Client: The target is a DUF1735 domain-containing protein: MAKFINFNIVGGYDVATGAADASLNGDNLVAVDGILNVKAEAGLGGEYNVVLQLTGGLSCRVTCSTDADATDPAASIPSASNYLALMKKAVNRAITANPGGVKASVILPLDSDDPNIKYDESLRVYWKDILIS

The starting nanobody, numbered sequentially along its chain, is: QVQLVESGGGLVQPGGSLRLSCAASGFISSLPLLSWVRQAPGEGFEWVSSITKDGRIRDGDSAKGRFTTSRDDAKNTLYLQMSNLQPEDTGVYYCATADGRDYGYESASWGQGTQVTVSS

Co-folded model of the target and the binder:
Amino acid sequence: MAKFINFNIVGGYDVATGAADASLNGDNLVAVDGILNVKAEAGLGGEYNVVLQLTGGLSCRVTCSTDADATDPAASIPSASNYLALMKKAVNRAITANPGGVKASVILPLDSDDPNIKYDESLRVYWKDILIS
Amino acid sequence: QVQLVESGGGLVQPGGSLRLSCAASGFISSLPLLSWVRQAPGEGFEWVSSITKDGRIRDGDSAKGRFTTSRDDAKNTLYLQMSNLQPEDTGVYYCATADGRDYGYESASWGQGTQVTVSS
Repeated sequence: MAKFINFNIVGGYDVATGAADASLNGDNLVAVDGILNVKAEAGLGGEYNVVLQLTGGLSCRVTCSTDADATDPAASIPSASNYLALMKKAVNRAITANPGGVKASVILPLDSDDPNIKYDESLRVYWKDILIS
Repeated sequence: QVQLVESGGGLVQPGGSLRLSCAASGFISSLPLLSWVRQAPGEGFEWVSSITKDGRIRDGDSAKGRFTTSRDDAKNTLYLQMSNLQPEDTGVYYCATADGRDYGYESASWGQGTQVTVSS
């Protein structure tokens, strides 16, 4: 099992402040040993999130968007059916991954209902925000 | 913290309309986000709609074309005008606002909810 899962952020956007935040960009690591459970949900603004319940009474909320630019994730929500379930599956896959190093990146699936589509940049989904609270 | 009280729920027939209200104890214009969330019996929460501090409205799939979200800053009240209601719209409707930086459900301030029942 990986020691960390990684959320690589592109076009970081701080949902809480409503502003672009380039300091979020790149790798954001969460220790696997600290994760108690995983869920995926639409947040209060409608944006799609995974929520990691962490030890110590903390949680980690990671937000996605179909827009690569630093824009409000609620404006560009994945349209595919069951995408929240796919987000949760992607996180669980990374948690149980057996990488050659100490981290496993959480790879978001394409925004598509067609399982035969394997690559299409126009269907890519991006991590935008991560908040531990 | 802010207290929220929903009202306006009730029993309606399919195709009917209701207007829900959410009264806030503080200045509604200072809240970063106000949301309508519903819960059907035995189900999880479903986000219905939101309005941001700067007035941007976002509608979930269940609300598009049928529900209208608005607010009246002078009355500190959030509204949800629901039309063409169907049995699948039955549930408890809550208003909620983020408290601080976390827009998640566990950190939000919630009202007590108002029951909407759509039944022939």

Consultant: Plausible as they may seem, all the structures and binding effects here are computed, not measured.

Client: Are S50P, R56S, D102E and Y103F tolerated together? In the binder's CDR2, S50 hydrogen-bonds to the target's L44 backbone and R56 pairs with target D72. In CDR3, D102 contacts target R61, L131 and S133, and Y103 contacts target V15, A16 and L44.

Consultant: No, predicted affinity falls sharply, and no reliable pose emerges. Proline cannot donate the hydrogen bond serine offers, but four simultaneous swaps leave the cause open. The starting design remains the baseline.

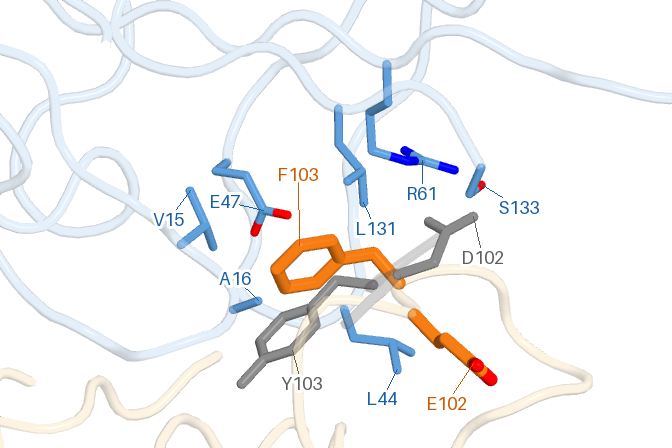
Y103F and D102E near target V15, A16, L44 and R61, with old side chains gray, new ones orange and target residues blue. Each close-up shows one of several predicted models, with close polar atoms joined by dashes; the text goes by what most predictions agree on, which may be fewer bonds.

Client: Say whether G104D hurts or helps. This CDR3 glycine only grazes target L44 and R61.

Consultant: Neither, in the prediction, so the baseline stands. The aspartate brushes L44 without pairing with R61, and its charge seems to earn nothing.

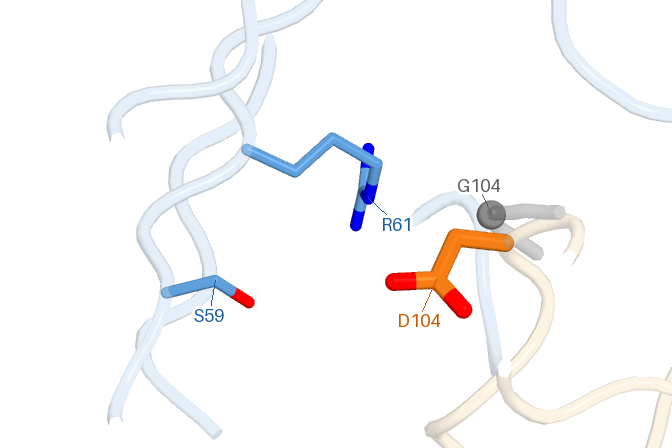
G104D beside target S59 and R61.

Client: Quick sanity check on S35V: gain, loss or wash? In CDR1, S35 packs against target L44 and hydrogen-bonds to its backbone.

Consultant: A large predicted loss, with no dependable pose. Valine lacks the hydroxyl and adds a branch, so this spot probably needs a small hydrogen-bonding side chain.

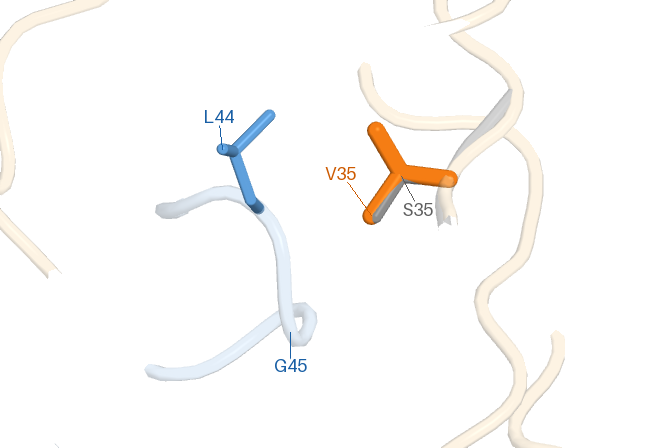
S35V laid onto the earlier pose, near target L44 and G45.

Client: Can the binder take R56H, given R56's salt bridge with target D72?

Consultant: Yes, with predicted affinity about unchanged. Histidine makes no lasting target contact, which suggests the bridge is dispensable. The baseline keeps R56.

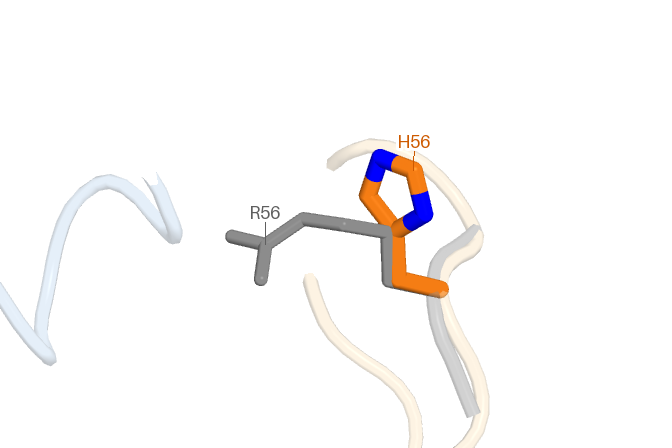
R56H, with the old binder laid onto the new pose and no target residue close enough to draw.

Client: Does G104H, at the glycine skimming target L44 and R61, hurt or help?

Consultant: Neither, as modelled. Histidine lies against R61 and hydrogen-bonds to it, yet the variant does no better, so added contact need not mean added benefit. Glycine stays.

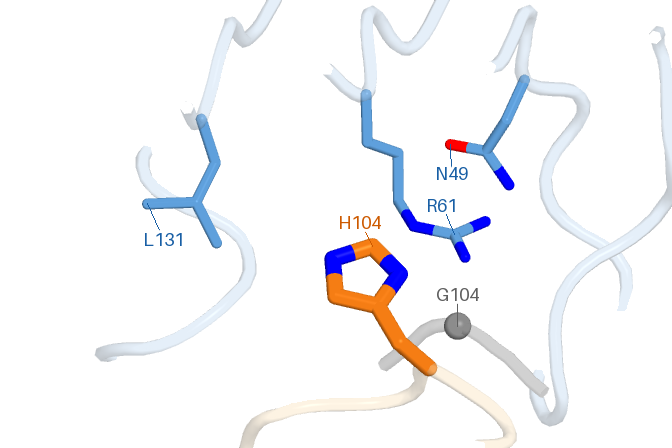
G104H near target N49, R61 and L131.

Client: Gain, loss or wash for R58Y? This CDR2 arginine rests on A74 in a target helix.

Consultant: A predicted gain, and the new baseline. Tyrosine covers target A74 and A75 and hydrogen-bonds to D72. A flat ring likely suits those small alanines better than a flexible, charged chain.

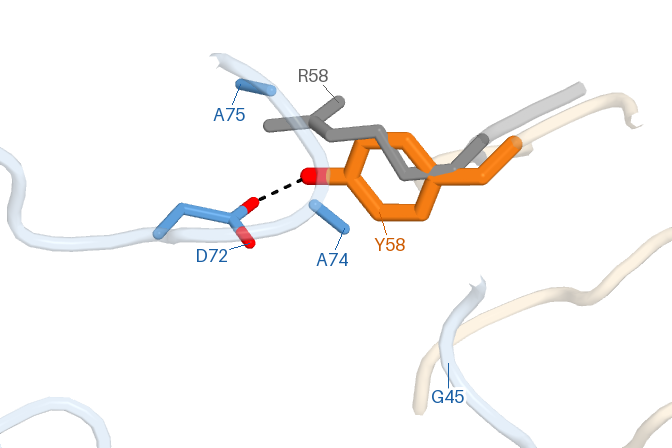
R58Y with target D72, A74 and A75.

Client: Is Y103R tolerated? Y103 now lies against target V15, G45 and E47 and shares a backbone hydrogen bond with L44.

Consultant: Yes, and predicted affinity even improves, so it joins the baseline. Arginine keeps the backbone bond, forms salt bridges with target E47 and D72, and hydrogen-bonds to the V15 backbone. Its positive charge appears well matched to this acidic patch.

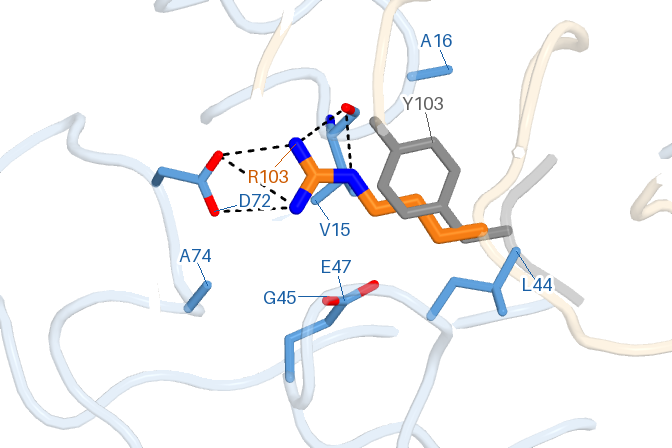
Y103R among target V15, L44, E47 and D72.

Client: Say whether R103K hurts or helps, starting from those contacts with target V15, L44, E47 and D72.

Consultant: It hurts predicted binding, so arginine stays. Lysine retains the L44 backbone bond and touches E47, but loses both salt bridges and the V15 contacts. Charge alone seems insufficient without arginine's reach and broad hydrogen-bonding tip.

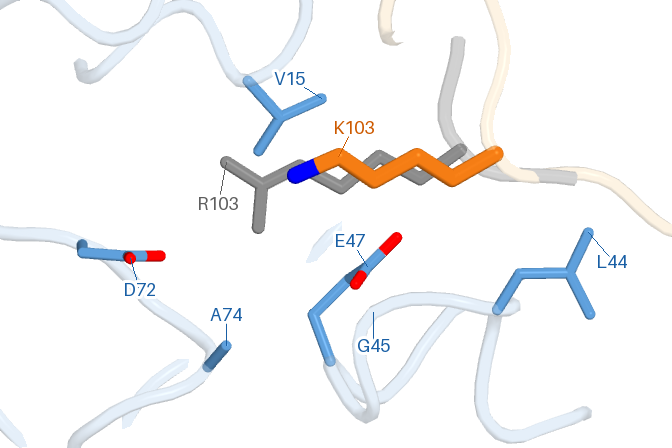
R103K near target V15, E47 and D72.

Client: Quick check on L33I, S50P, Y58I and Y105R together? L33 in CDR1 meets target L44 and G45, S50 bonds to L44, Y58 covers the D72, A74 and A75 patch, and Y105 in CDR3 lies on G43 and L44.

Consultant: A heavy predicted loss, without a credible pose. Three swaps disturb the residues around target L44. S50P appears in both failed combinations, which makes it suspect but does not isolate it.

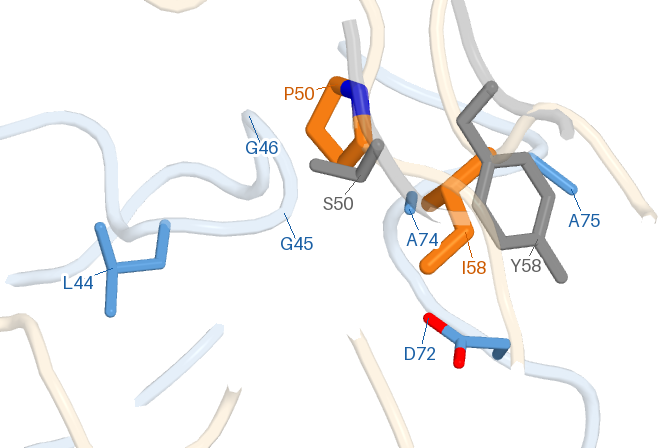
Y58I and S50P laid onto the earlier pose, near target L44, G45, D72 and A74.

Client: Are L33V, G104Q, Y105S and E106N tolerated? L33, Y105 and, faintly, G104 all touch target L44, while E106 in CDR3 pairs with target K39.

Consultant: No, predicted affinity drops steeply and the pose is unresolved. Shrinking two side chains around L44 while removing a charge pair could explain it, though no single swap can be blamed.

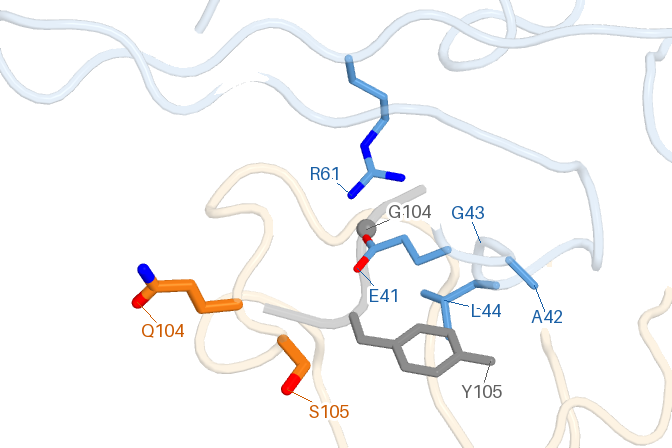
Y105S and G104Q laid onto the earlier pose, near target E41, G43, L44 and R61.

Client: Does G100I hurt or help? This CDR3 glycine just brushes target A16.

Consultant: It hurts, by the prediction. Isoleucine finds no steady partner, and the binder loses its W47 bond to target L44, R103 packing on V15 and E106 bridge to K39. Glycine may permit a loop shape that positions other residues.

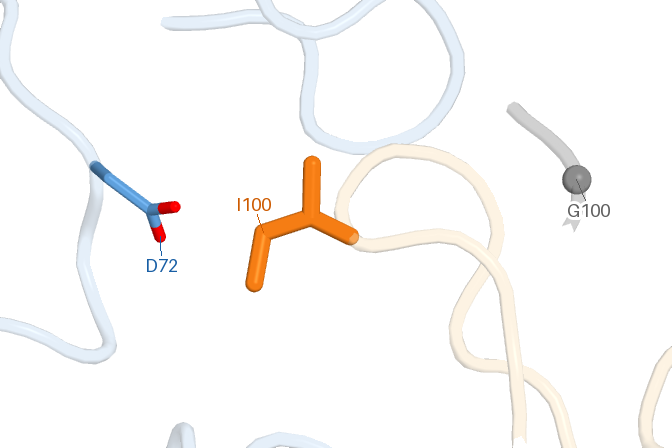
G100I near target D72, with the old binder laid onto the new pose.

Client: Gain, loss or wash for R101T? In CDR3, R101 leans on target L131.

Consultant: A predicted wash. Threonine hardly reaches target A16 and L131, while binder D102 picks up packing on R61. The long side chain looks optional, though the baseline retains it.

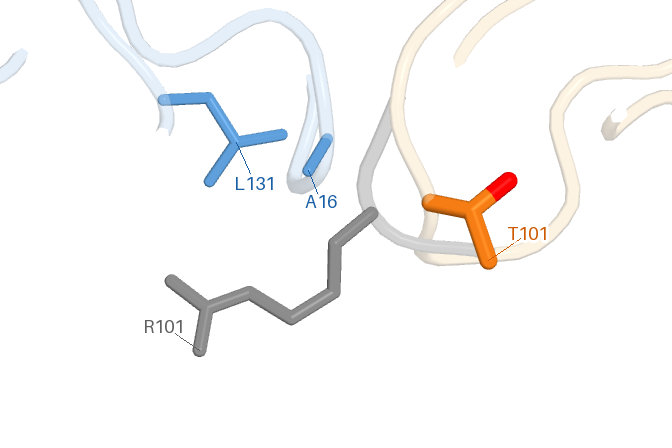
R101T near target A16 and L131.

Client: Is Y105K tolerated where the ring sits on target G43 and L44?

Consultant: No, the predicted loss is large. Lysine hydrogen-bonds to the target's A42 backbone but gives up the ring's packing, and binder R103 loses packing on E47. One polar bond apparently cannot replace that broad surface.

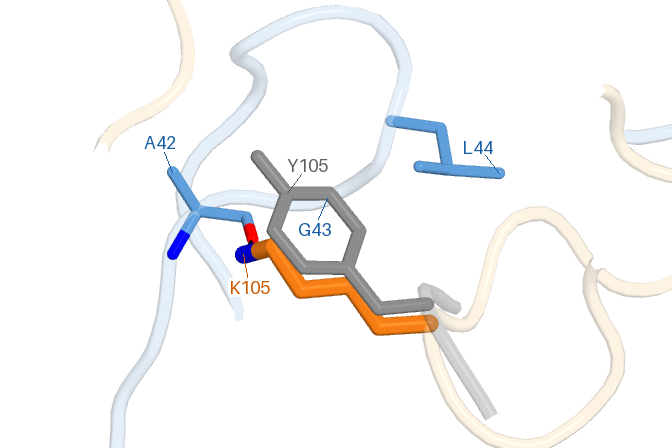
Y105K beside target A42, G43 and L44.

Client: Say whether A98M hurts or helps. This CDR3 alanine makes only slight contact with target L44.

Consultant: It helps in the prediction and becomes the baseline. Methionine reaches target A16, probably filling spare nonpolar space. Binder W47 also gains contact with target I77, and D102 with R61, although S35 loses its packing on L44.

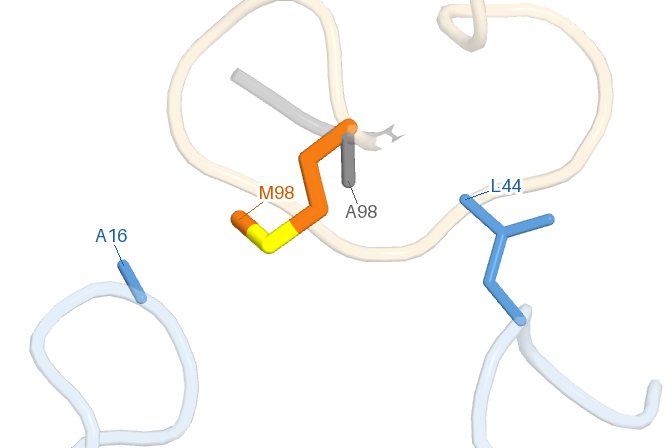
A98M with target A16 and L44.

Client: Quick check on A108Y, where the CDR3 alanine sits against target L44?

Consultant: A large predicted loss, and no trustworthy pose. There is probably too little room beside L44 for a ring here.

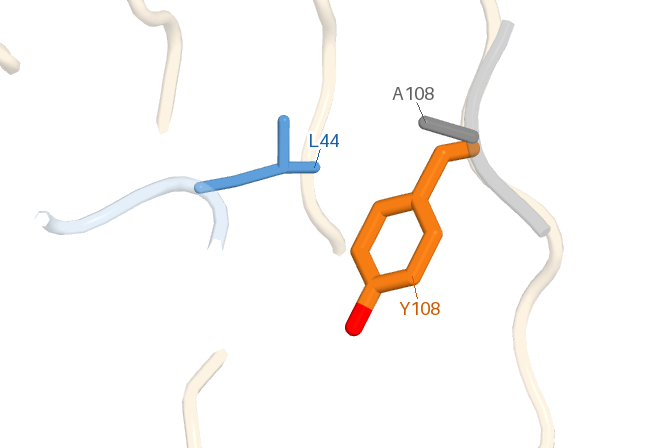
A108Y laid onto the earlier pose, beside target L44.

Client: Is going back with Y58R tolerated? Y58 currently packs against target D72, A74 and A75.

Consultant: No, predicted affinity falls a long way. Arginine still touches both alanines but loses D72. That modest change in contacts hardly explains the size of the drop, but both directions of this swap favor tyrosine.

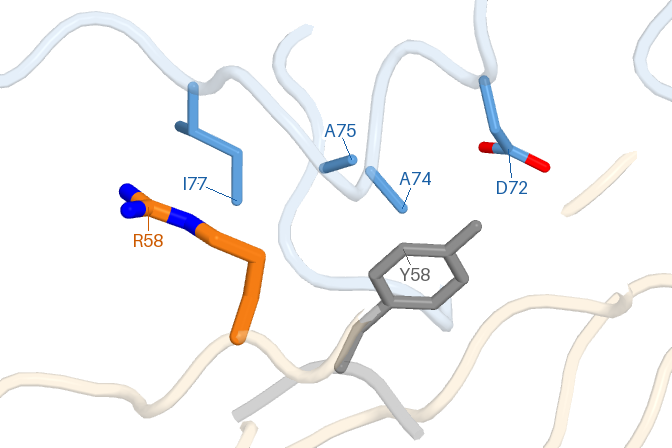
Y58R near target D72, A74, A75 and I77.

Client: Do P32S, L33F, D102S and G104S together hurt or help? In CDR1, P32 has no stable contact and L33 touches target L44. D102 rests on target R61, and G104 skims E41, L44 and R61.

Consultant: They help predicted binding, and all four enter the baseline. F33 covers target L44 and G45, while the three serines touch the target lightly or not at all. Better packing by the ring is plausible, but the credit belongs to the set.

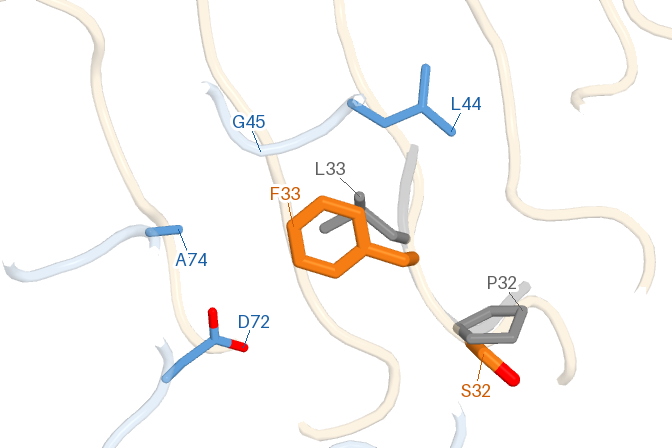
L33F and P32S near target L44, G45, D72 and A74.

Client: Gain, loss or wash for M98L, with M98 lying against target A16?

Consultant: A large predicted loss, with no convincing pose. Both residues are hydrophobic, so shape probably matters: leucine's branch may crowd a space that accepts alanine or slender methionine.

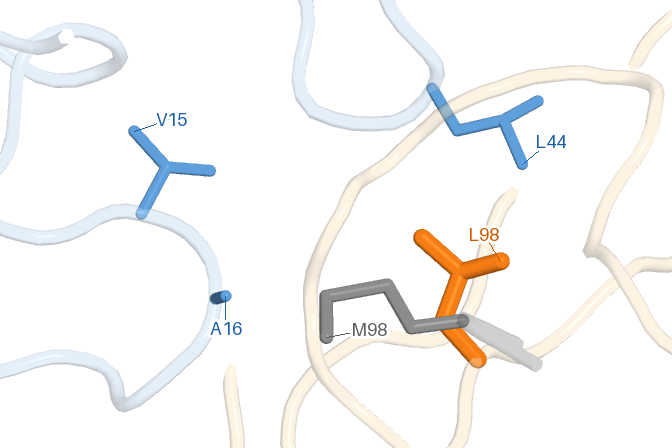
M98L near target V15, A16 and L44.

Client: Which design comes out best?

Consultant: The one carrying P32S, L33F, R58Y, A98M, D102S, Y103R and G104S, predicted to bind far better than the start, with a confidently modelled interface: QVQLVESGGGLVQPGGSLRLSCAASGFISSLSFLSWVRQAPGEGFEWVSSITKDGRIYDGDSAKGRFTTSRDDAKNTLYLQMSNLQPEDTGVYYCATMDGRSRSYESASWGQGTQVTVSS

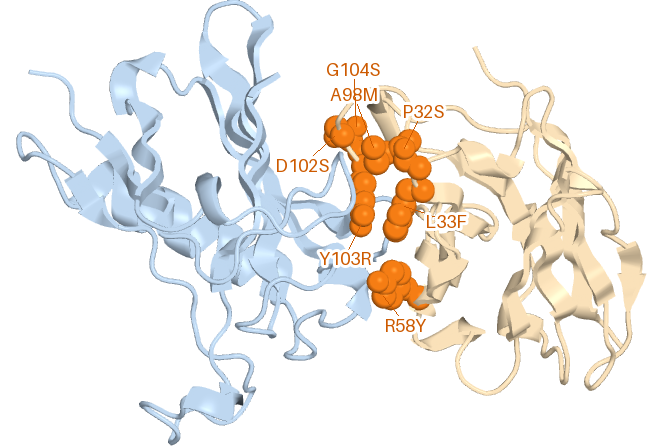
The final complex, with the target pale blue, the binder pale orange and side chains that differ from the start as orange spheres.

Client: What does this target want from a binder?

Consultant: The predictions favor enclosing the target's L44 loop. Binder S35, framework W47, S50 and the backbone of R103 hydrogen-bond to L44, while the rings of F33 and Y105 and the small A108 pack around it. Beyond that loop, they favor binder tyrosine at 58 over the helix alanines, arginine at 103 toward target E47 and D72, and unbranched methionine at 98 against A16. Binder positions 56, 101 and 104 look more forgiving.

They disfavor valine at 35, leucine at 98, arginine at 58, lysine at 103 or 105, and added bulk at 100 or 108. Proline at 50 is also best avoided, though that evidence comes only from combined swaps.